Researcher: The target is a bacterial YdhG-like domain-containing protein: MQNVNFSSVGEFLDYLPDNERKIVEILRHIVQDSIPDVKEKLSYNVPYFSRYYRICFIWPAAVPWGKVKLNGVQLGFCNGYLLQDEDDYLEKGNRKQVYSKTFHSVKEIDEALIRSFIYEAVAVDEALHQEKRKTKS

The starting nanobody, numbered sequentially, is: QVQLQESGGGLVQAGGSLRLSCAASGSNFKSYFMGWYRQAPGKLRELVAAILADGDEMYADSVKGRFTISRDNAKNTVYLQMNSLKAEDTAVYYCNALAFVGGKFGFYWGQGTQVTVSS

The two are predicted to dock like this:
């Protein structure tokens, strides 16, 4: 994997192989439609989405993640450990806080289920923001 | 601990309406994320609607324009107004709260209320 440096989300998308770009574009639409007042910013050469704090990110295999071998496109939840995942849908890997789901094709994307996790992540983000405001007062 | 009690479920004809209520115990209700989930037989539980502490509302695509969530902080109650009901809305509906209680972040669930939509 070569080191890359994107200056825009458009550059990031143009870099991707067609199969990964299609998955990324669908996931981006779902995330942007689901999060009120969402902000999108490249971090580590991939799009991160925030409201008060970072909520989730989309990481295609084509963009290097150190020496981690990726296959497909990850939708990652920055505070995934706080989400309700009674059926173990999300993948933990070696991360304590970040949980994710990897997609290998467009047809693996269950939009209703993904939106449900995103809405929970928005609720976690607001709850953390509210709790931080209490501790400062 | 947060205790949640749903009410307002029942049998209704397609095209009809129901209003679900969820009474919450505990202090600081106005800071809670409040939500409605549903689960039909053989399906995973899914978020239907949620209302944030700041009053922002979120809806599943399948219910947008038909369902309305609201809260009454004076009564510690969240409501789900369900209009234009369809057979696919048949499910057990669960009230959910996400809150910091005793310095811990937690999810709290009611026991559920059955909604059955007949043709």
């Amino acid at each position: 994997m070569q080191n890359v440096n994107f200056s825009s989300v458009g550059e990031f998308l143009d870099y991707l192989p067609d199969n990964e770009r299609k998955i990324v574009e669908i996931l981006r639409h779902i995330v942007q439609d689901s999060i009120p007042d969402v902000k999108e910013k490249l971090s580590y050469n991939v799009p991160y989405f925030s409201r008060y704090y970072r909520i989730c990110f989309i990481w295609p295999a084509a963009v290097p993640w150190g020496k981690v071998k990726l296959n497909g496109v990850q939708l990652g939840f920055c505070n995934g450990y706080l989400l309700q995942d009674e059926d173990d849908y999300l993948e933990k890997g070696n991360r304590k806080q970040v949980y994710s789901k990897t997609f290998h094709s467009v047809k693996e994307i269950d939009e209703a289920l993904i939106r449900s996790f995103i809405y929970e992540a928005v609720a976690v983000d607001e709850a953390l923001h509210q709790e931080k405001r209490k501790t400062k007062s | 601990q947060v205790q949640l009690q749903e009410s307002g479920g029942g049998l209704v004809q397609a095209g009809g309406s129901l209003r679900l209520s969820c009474a919450a115990s505990g202090s600081n209700f106005k800071s809670y994320f409040m939500g409605w989930y549903r689960q039909a037989p053989g399906k995973l539980r899914e978020l239907v609607a949620a209302i944030l502490a700041d009053g922002d509302e979120m809806y599943a695509d399948s219910v947008k324009g038909r369902f309305t969530i609201s809260r009454d902080n004076a009564k510690n109650t969240v409501y789900l107004q369900m209009n234009s009901l369809k057979a696919e809305d048949t499910a057990v509906y669960y009230c959910n709260a996400l809150a910091f209680v005793g310095g811990k972040f937690g999810f709290y669930w009611g026991q559920g209320t059955q909604v059955t939509v007949s043709s």

Modeller: All structures and outcomes here are computed, and no experiment confirms them.

Researcher: The first trial pairs p.Phe100Lys with p.Phe107Leu in CDR3. Phe100 rests on target Leu128 and Glu131, Phe107 on target Gln84 and Glu120.

Modeller: The pair ranks worse, so the start remains the running best. No reliable binding arrangement emerges, leaving no contacts to explain why.

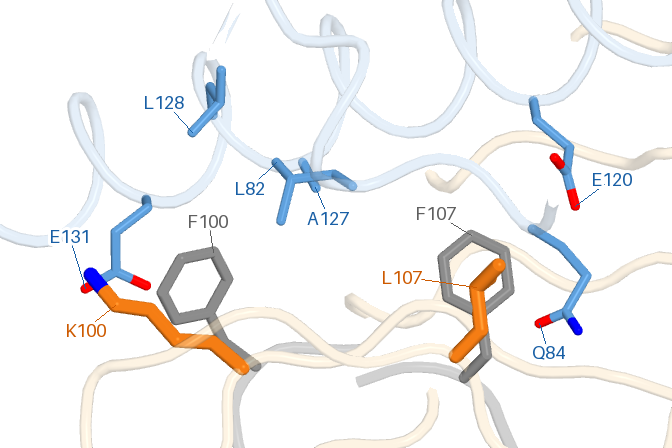
Substitutions p.Phe100Lys and p.Phe107Leu, old side chains gray and new orange, with target Gln84, Glu120, Leu128 and Glu131 in blue. The close-ups each come from a single predicted structure, whose polar contacts are dashed; a bond that most other predictions lack is treated as absent in the text.

Researcher: What about p.Leu52Ile and p.Asp54Val in CDR2? Leu52 touches target Ala123 and Glu126. Asp54 salt-bridges target Arg51 and hydrogen-bonds through the backbone to Glu126, despite their like charges.

Modeller: Computed binding goes up sharply, and both carry forward. Ile52 meets target Tyr119, Val122 and Glu126, while Val54 holds no stable contact. Repacking or relieved repulsion may contribute.

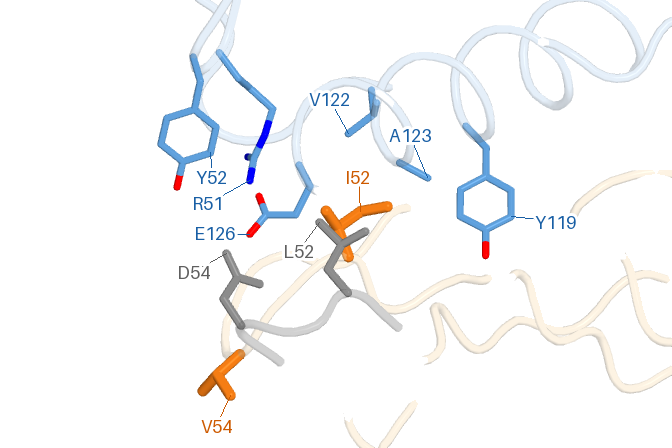
Substitutions p.Leu52Ile and p.Asp54Val near target Arg51, Tyr119 and Glu126.

Researcher: Next come p.Phe33Ser in CDR1, p.Ile52Leu and p.Phe100Val. Phe33 covers target Ala123, Glu126 and Ala127, Ile52 sits as described, and Phe100 touches target Ala127 and Leu128.

Modeller: This ranks far better and becomes the running best. Ser33 and the binder's Ala53 backbone hydrogen-bond to target Glu126. Leu52 meets target Val122 and Ala123, and Val100 meets Glu131. Less bulk may let the loops settle against this helix.

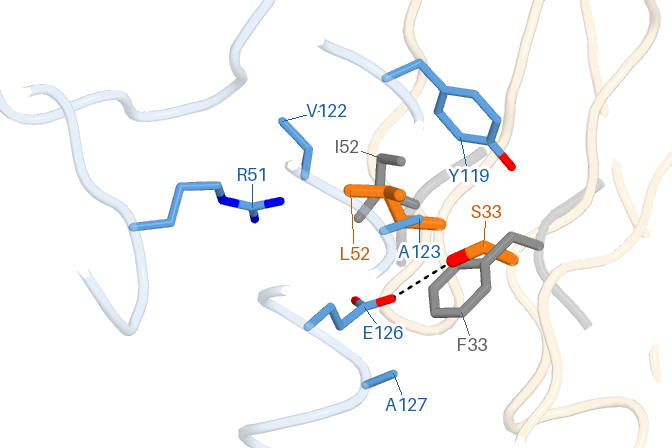
Substitutions p.Ile52Leu and p.Phe33Ser near target Val122, Ala123 and Glu126.

Researcher: And p.Asp56Asn with p.Asn96Leu? CDR2's Asp56 touches target Pro36 and salt-bridges Arg51, close to acidic Asp37. CDR3's Asn96 grazes target Gln84 and Tyr119.

Modeller: Predicted affinity is much lower, so neither stays. Asn56 trades the salt bridge for a hydrogen bond, and Leu96 still only grazes. These modest shifts hardly explain the drop.

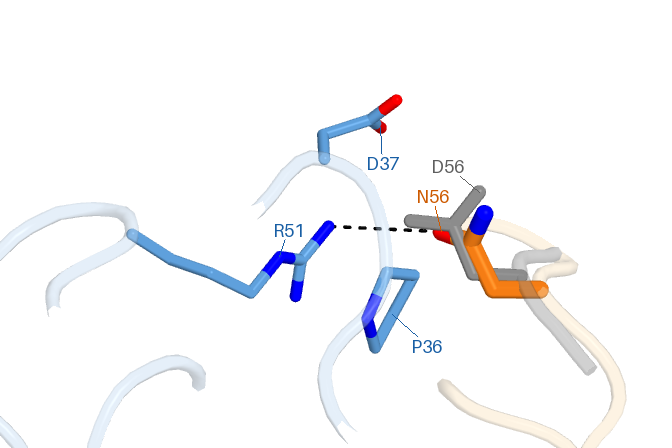
Substitution p.Asp56Asn near target Pro36, Asp37 and Arg51.

Researcher: How do p.Gly35Val and p.Met58Glu fare? CDR1's Gly35 brushes target Tyr119, while CDR2's Met58 lies across target Ser34, Pro36, Tyr119 and Val122.

Modeller: They are predicted to be very damaging and are dropped. Val35 finds no lasting partner, and Glu58 retains only target Tyr119. A charge probably suits this largely nonpolar patch poorly.

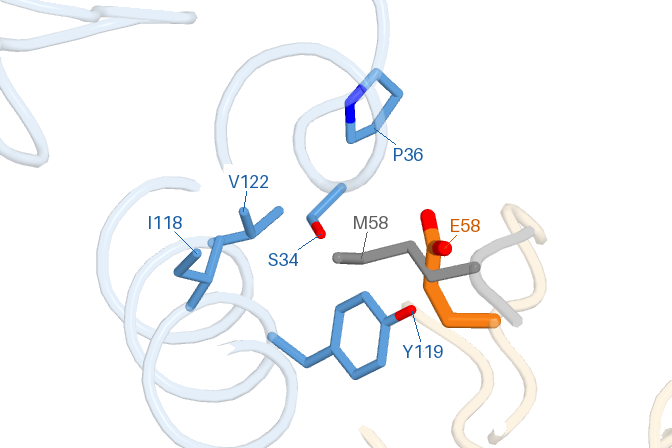
Substitution p.Met58Glu near target Ser34, Pro36, Tyr119 and Val122.

Researcher: Consider p.Val54Glu with p.Phe107Trp. Val54 now touches target Glu126, with a backbone hydrogen bond, and Phe107 lies against target Gln84 and Glu120.

Modeller: They are predicted to boost binding and join the running best. Glu54 salt-bridges target Arg51 and hydrogen-bonds to Tyr52, though it sits near Glu126. Trp107 keeps the packing and bonds to target Leu82's backbone, which phenylalanine's ring cannot do. Either could account for the gain.

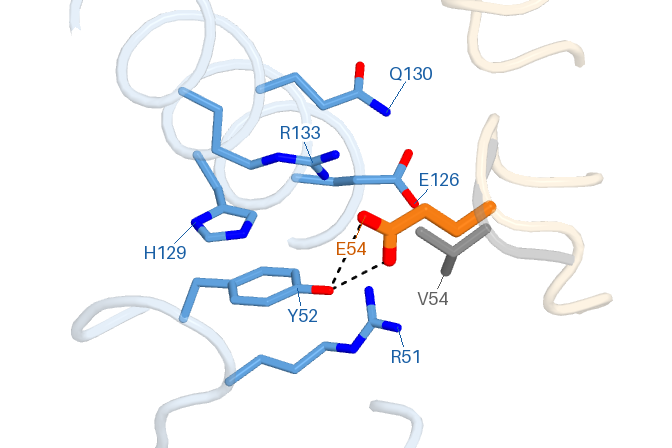
Substitution p.Val54Glu near target Arg51, Tyr52 and Glu126.

Researcher: Now p.Leu52Lys, p.Ala53Lys and p.Met58Val, all in CDR2. Leu52 contacts target Tyr119, Val122 and Ala123, Ala53's backbone bonds to target Glu126, and Met58 touches target Ser34 and Tyr119.

Modeller: Computed binding goes down steeply, and the set is discarded. Lys52 pairs with target Glu126 but approaches positively charged Arg51. Lys53 bonds to target Gln130, Val58 reaches only Tyr119, and binder Glu54 loses its salt bridge. The new bonds probably cannot repay the lost nonpolar packing.

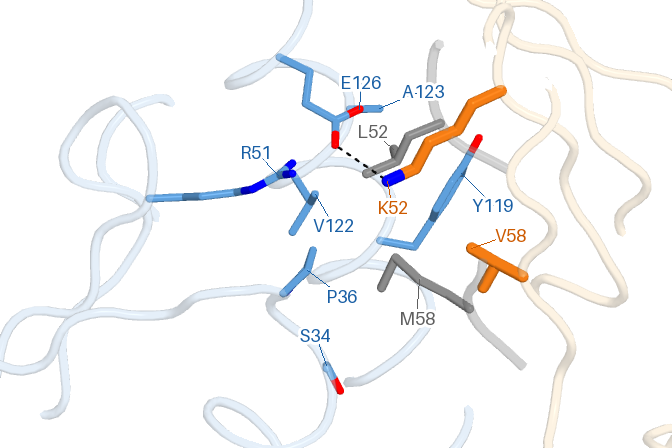
Substitutions p.Leu52Lys and p.Met58Val near target Arg51, Tyr119 and Glu126.

Researcher: What of p.Asn28Gly and p.Met58Phe? CDR1's Asn28 skims target Lys134, and Met58 again touches target Ser34 and Tyr119.

Modeller: Predicted affinity is higher, making this the running best. Gly28 has no consistent contact, whereas Phe58 spans target Pro36, Tyr119 and Val122. A ring filling that nonpolar patch is the likelier cause, though it is not tried alone.

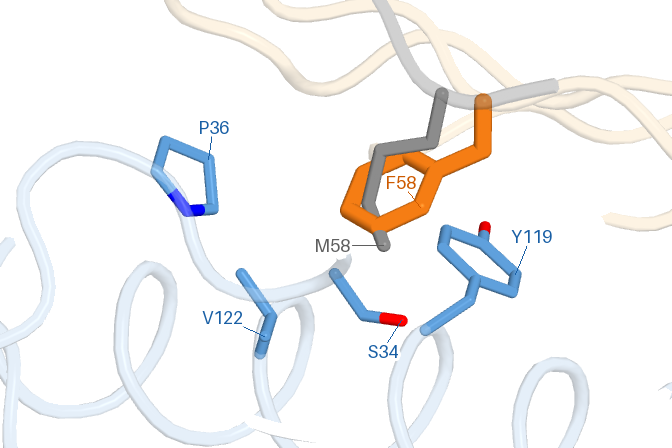
Substitution p.Met58Phe near target Pro36, Tyr119 and Val122.

Researcher: Then p.Glu54Tyr with p.Leu98Trp? Glu54 engages target Arg51, Tyr52 and Glu126, and CDR3's Leu98 sits on target Ala123 and Val124.

Modeller: That ranks worse and is set aside. Tyr54 lacks the salt bridge but bonds to target His129, and Trp98 extends to target Leu82 and Ala127. Binder Leu52 and Phe105 lose target Val122 and Val124 respectively, so the added bulk may displace neighbours.

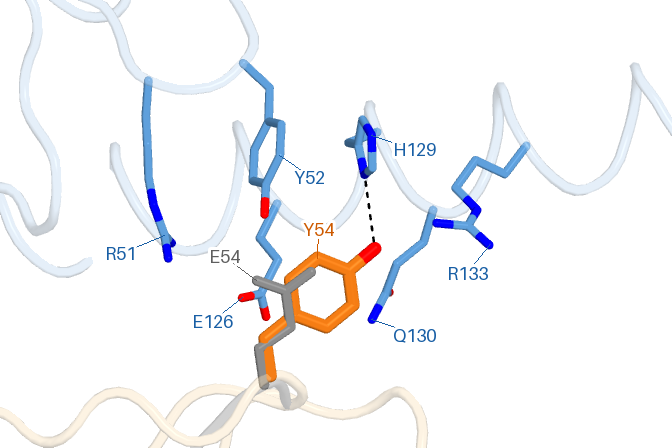
Substitution p.Glu54Tyr near target Arg51, Tyr52, Glu126 and His129.

Researcher: Take p.Ser33Ala and p.Phe105Leu. Ser33 now only brushes target Tyr119, Ala123 and Glu126. CDR3's Phe105 covers target Leu82, Val124, Ala127 and Leu128.

Modeller: Both are predicted to be tolerated, with no gain, so the running best stands. Ala33 touches just as lightly, and Leu105 keeps only target Val124. The ring's wider coverage appears dispensable.

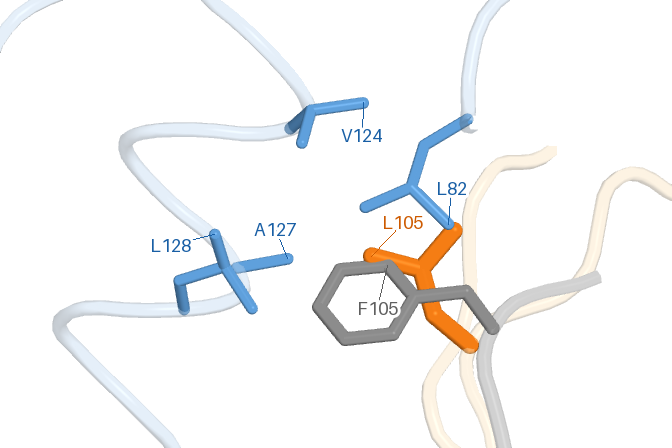
Substitution p.Phe105Leu near target Leu82, Val124, Ala127 and Leu128.

Researcher: What happens with p.Ser33Leu and p.Asp56Ile? Ser33 has those same light contacts, while Asp56 touches target Pro36 and pairs with Arg51.

Modeller: They are predicted to diminish binding and are not kept. Leu33 presses on target Ala123, Ile56 retains only Pro36, and binder Leu52 loses target Val122. Crowding at position 33 is one possible cause.

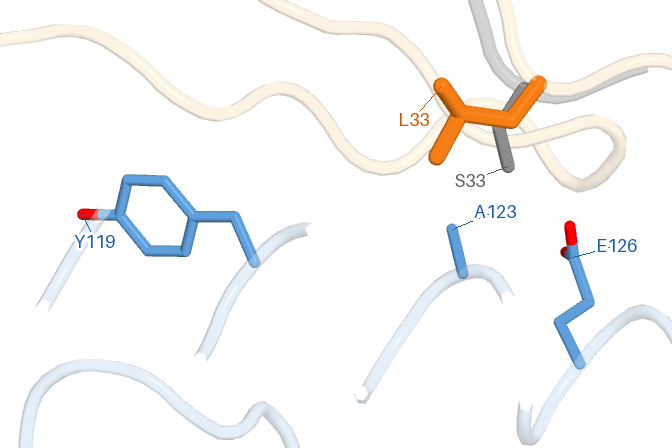
Substitution p.Ser33Leu near target Tyr119, Ala123 and Glu126.

Researcher: And p.Glu54Asn with p.Trp107Leu? Glu54 bonds to target Arg51, Tyr52 and Glu126. Trp107 bonds to target Leu82's backbone and lies on Gln84 and Glu120.

Modeller: The design ranks far worse and goes no further. Asn54 merely touches target Glu126, and Leu107 only Gln84. Both designs with Leu107 fall back, suggesting that an aromatic ring matters there, though neither isolates it.

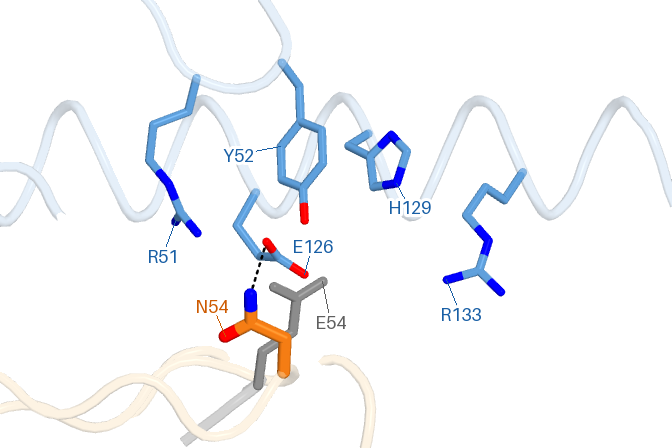
Substitution p.Glu54Asn near target Arg51, Tyr52 and Glu126.

Researcher: Next are p.Ser33Val, p.Phe58Thr and p.Phe105Tyr. Ser33 skims the helix around target Ala123, Phe58 spans target Pro36, Tyr119 and Val122, and Phe105 covers target Leu82, Val124, Ala127 and Leu128.

Modeller: Predicted affinity is far lower, and none carries forward. Val33 meets target Tyr119 and Ala123, Thr58 keeps only Tyr119, and Tyr105 loses Leu82 and Val124. Threonine, like valine earlier, is probably too short at position 58.

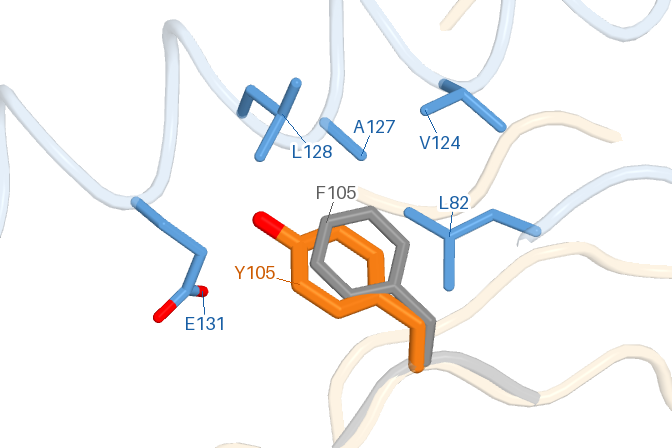
Substitution p.Phe105Tyr near target Leu82, Val124, Ala127 and Leu128.

Researcher: How about p.Ala53His with p.Phe58Met? Ala53's backbone bonds to target Glu126, and Phe58 occupies the patch by target Pro36 and Val122.

Modeller: Computed binding goes down, so the running best holds. His53 keeps the bond and adds packing on target Glu126 and Gln130. Met58 returns to target Ser34 and Tyr119, giving up Pro36 and Val122, which again hints that phenylalanine fits better.

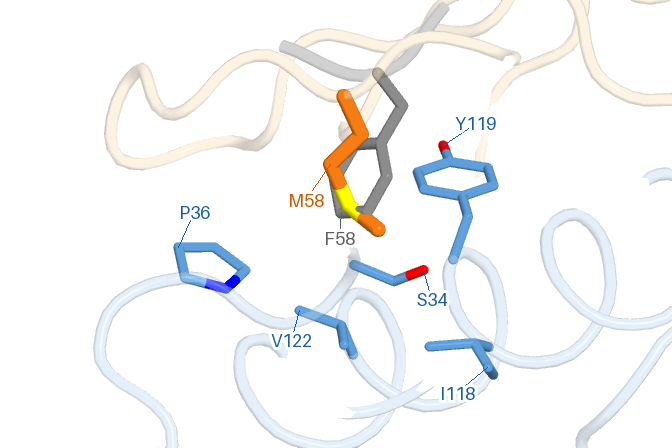
Substitution p.Phe58Met near target Ser34, Pro36, Tyr119 and Val122.

Researcher: Suppose p.Asp56Ile comes with p.Val100Ser. Asp56 contacts target Pro36 and Arg51, and Val100 touches target Glu131.

Modeller: It ranks about level and is not adopted. Ile56 again keeps only target Pro36, while Ser100 hydrogen-bonds to Glu131. Either the salt bridge matters little or serine compensates. This casts more suspicion on Leu33 in the earlier pairing with Ile56.

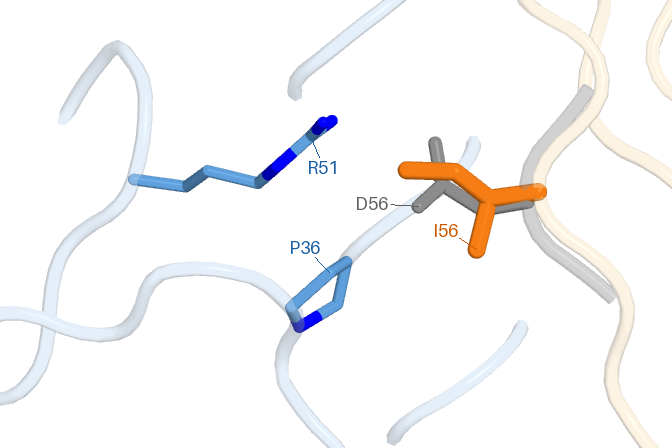
Substitution p.Asp56Ile near target Pro36 and Arg51.

Researcher: And p.Ser33Ala with p.Glu54Ser? Ser33 lightly touches target Tyr119, Ala123 and Glu126, and Glu54 engages target Arg51, Tyr52 and Glu126.

Modeller: Computed binding is essentially unchanged, as is the running best. Ala33 rests on target Ala123, and Ser54 keeps just the backbone bond to Glu126. Glu54's side-chain bonds thus look optional, perhaps offset by repulsion from target Glu126.

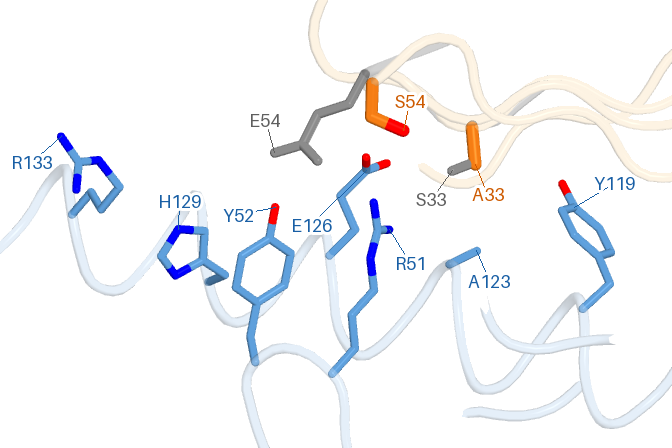
Substitutions p.Glu54Ser and p.Ser33Ala near target Arg51, Tyr52, Ala123 and Glu126.

Researcher: Which design is best overall, and what does this target want?

Modeller: The best carries p.Asn28Gly, p.Phe33Ser, p.Asp54Glu, p.Met58Phe, p.Phe100Val and p.Phe107Trp. It ranks far better than the start, with a confidently predicted interface: QVQLQESGGGLVQAGGSLRLSCAASGSGFKSYSMGWYRQAPGKLRELVAAILAEGDEFYADSVKGRFTISRDNAKNTVYLQMNSLKAEDTAVYYCNALAVVGGKFGWYWGQGTQVTVSS

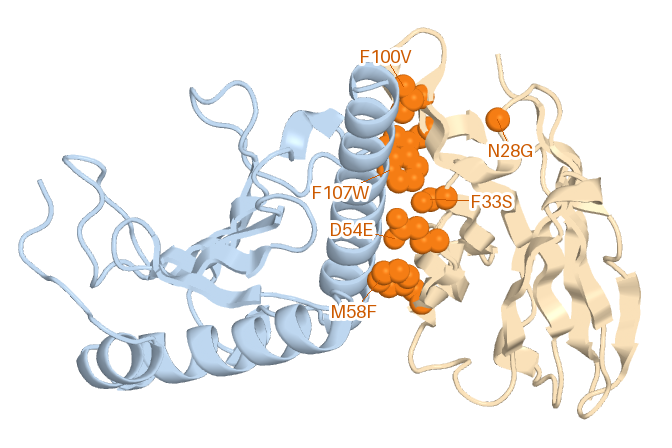
The final complex, with the target pale blue, the binder pale orange and side chains differing from the start as orange spheres.

Modeller: Substitutions come in groups, so individual preferences are inferred. The predictions favor nonpolar cover of the target helix around Tyr119 to Val124, supplied by binder Phe58, Leu98 and leucine or isoleucine at 52. They also favor binder Trp107 beside target Leu82 and Gln84, and backbone bonds from binder positions 53 and 54 to target Glu126.

On the binder, position 33 does best small, as serine or alanine. Valine or serine serves at 100, and phenylalanine or leucine at 105, while either salt bridge to target Arg51 seems expendable. The predictions argue against lysine at 52, short or charged side chains at 58, leucine at 107, and added bulk at 33 or 98.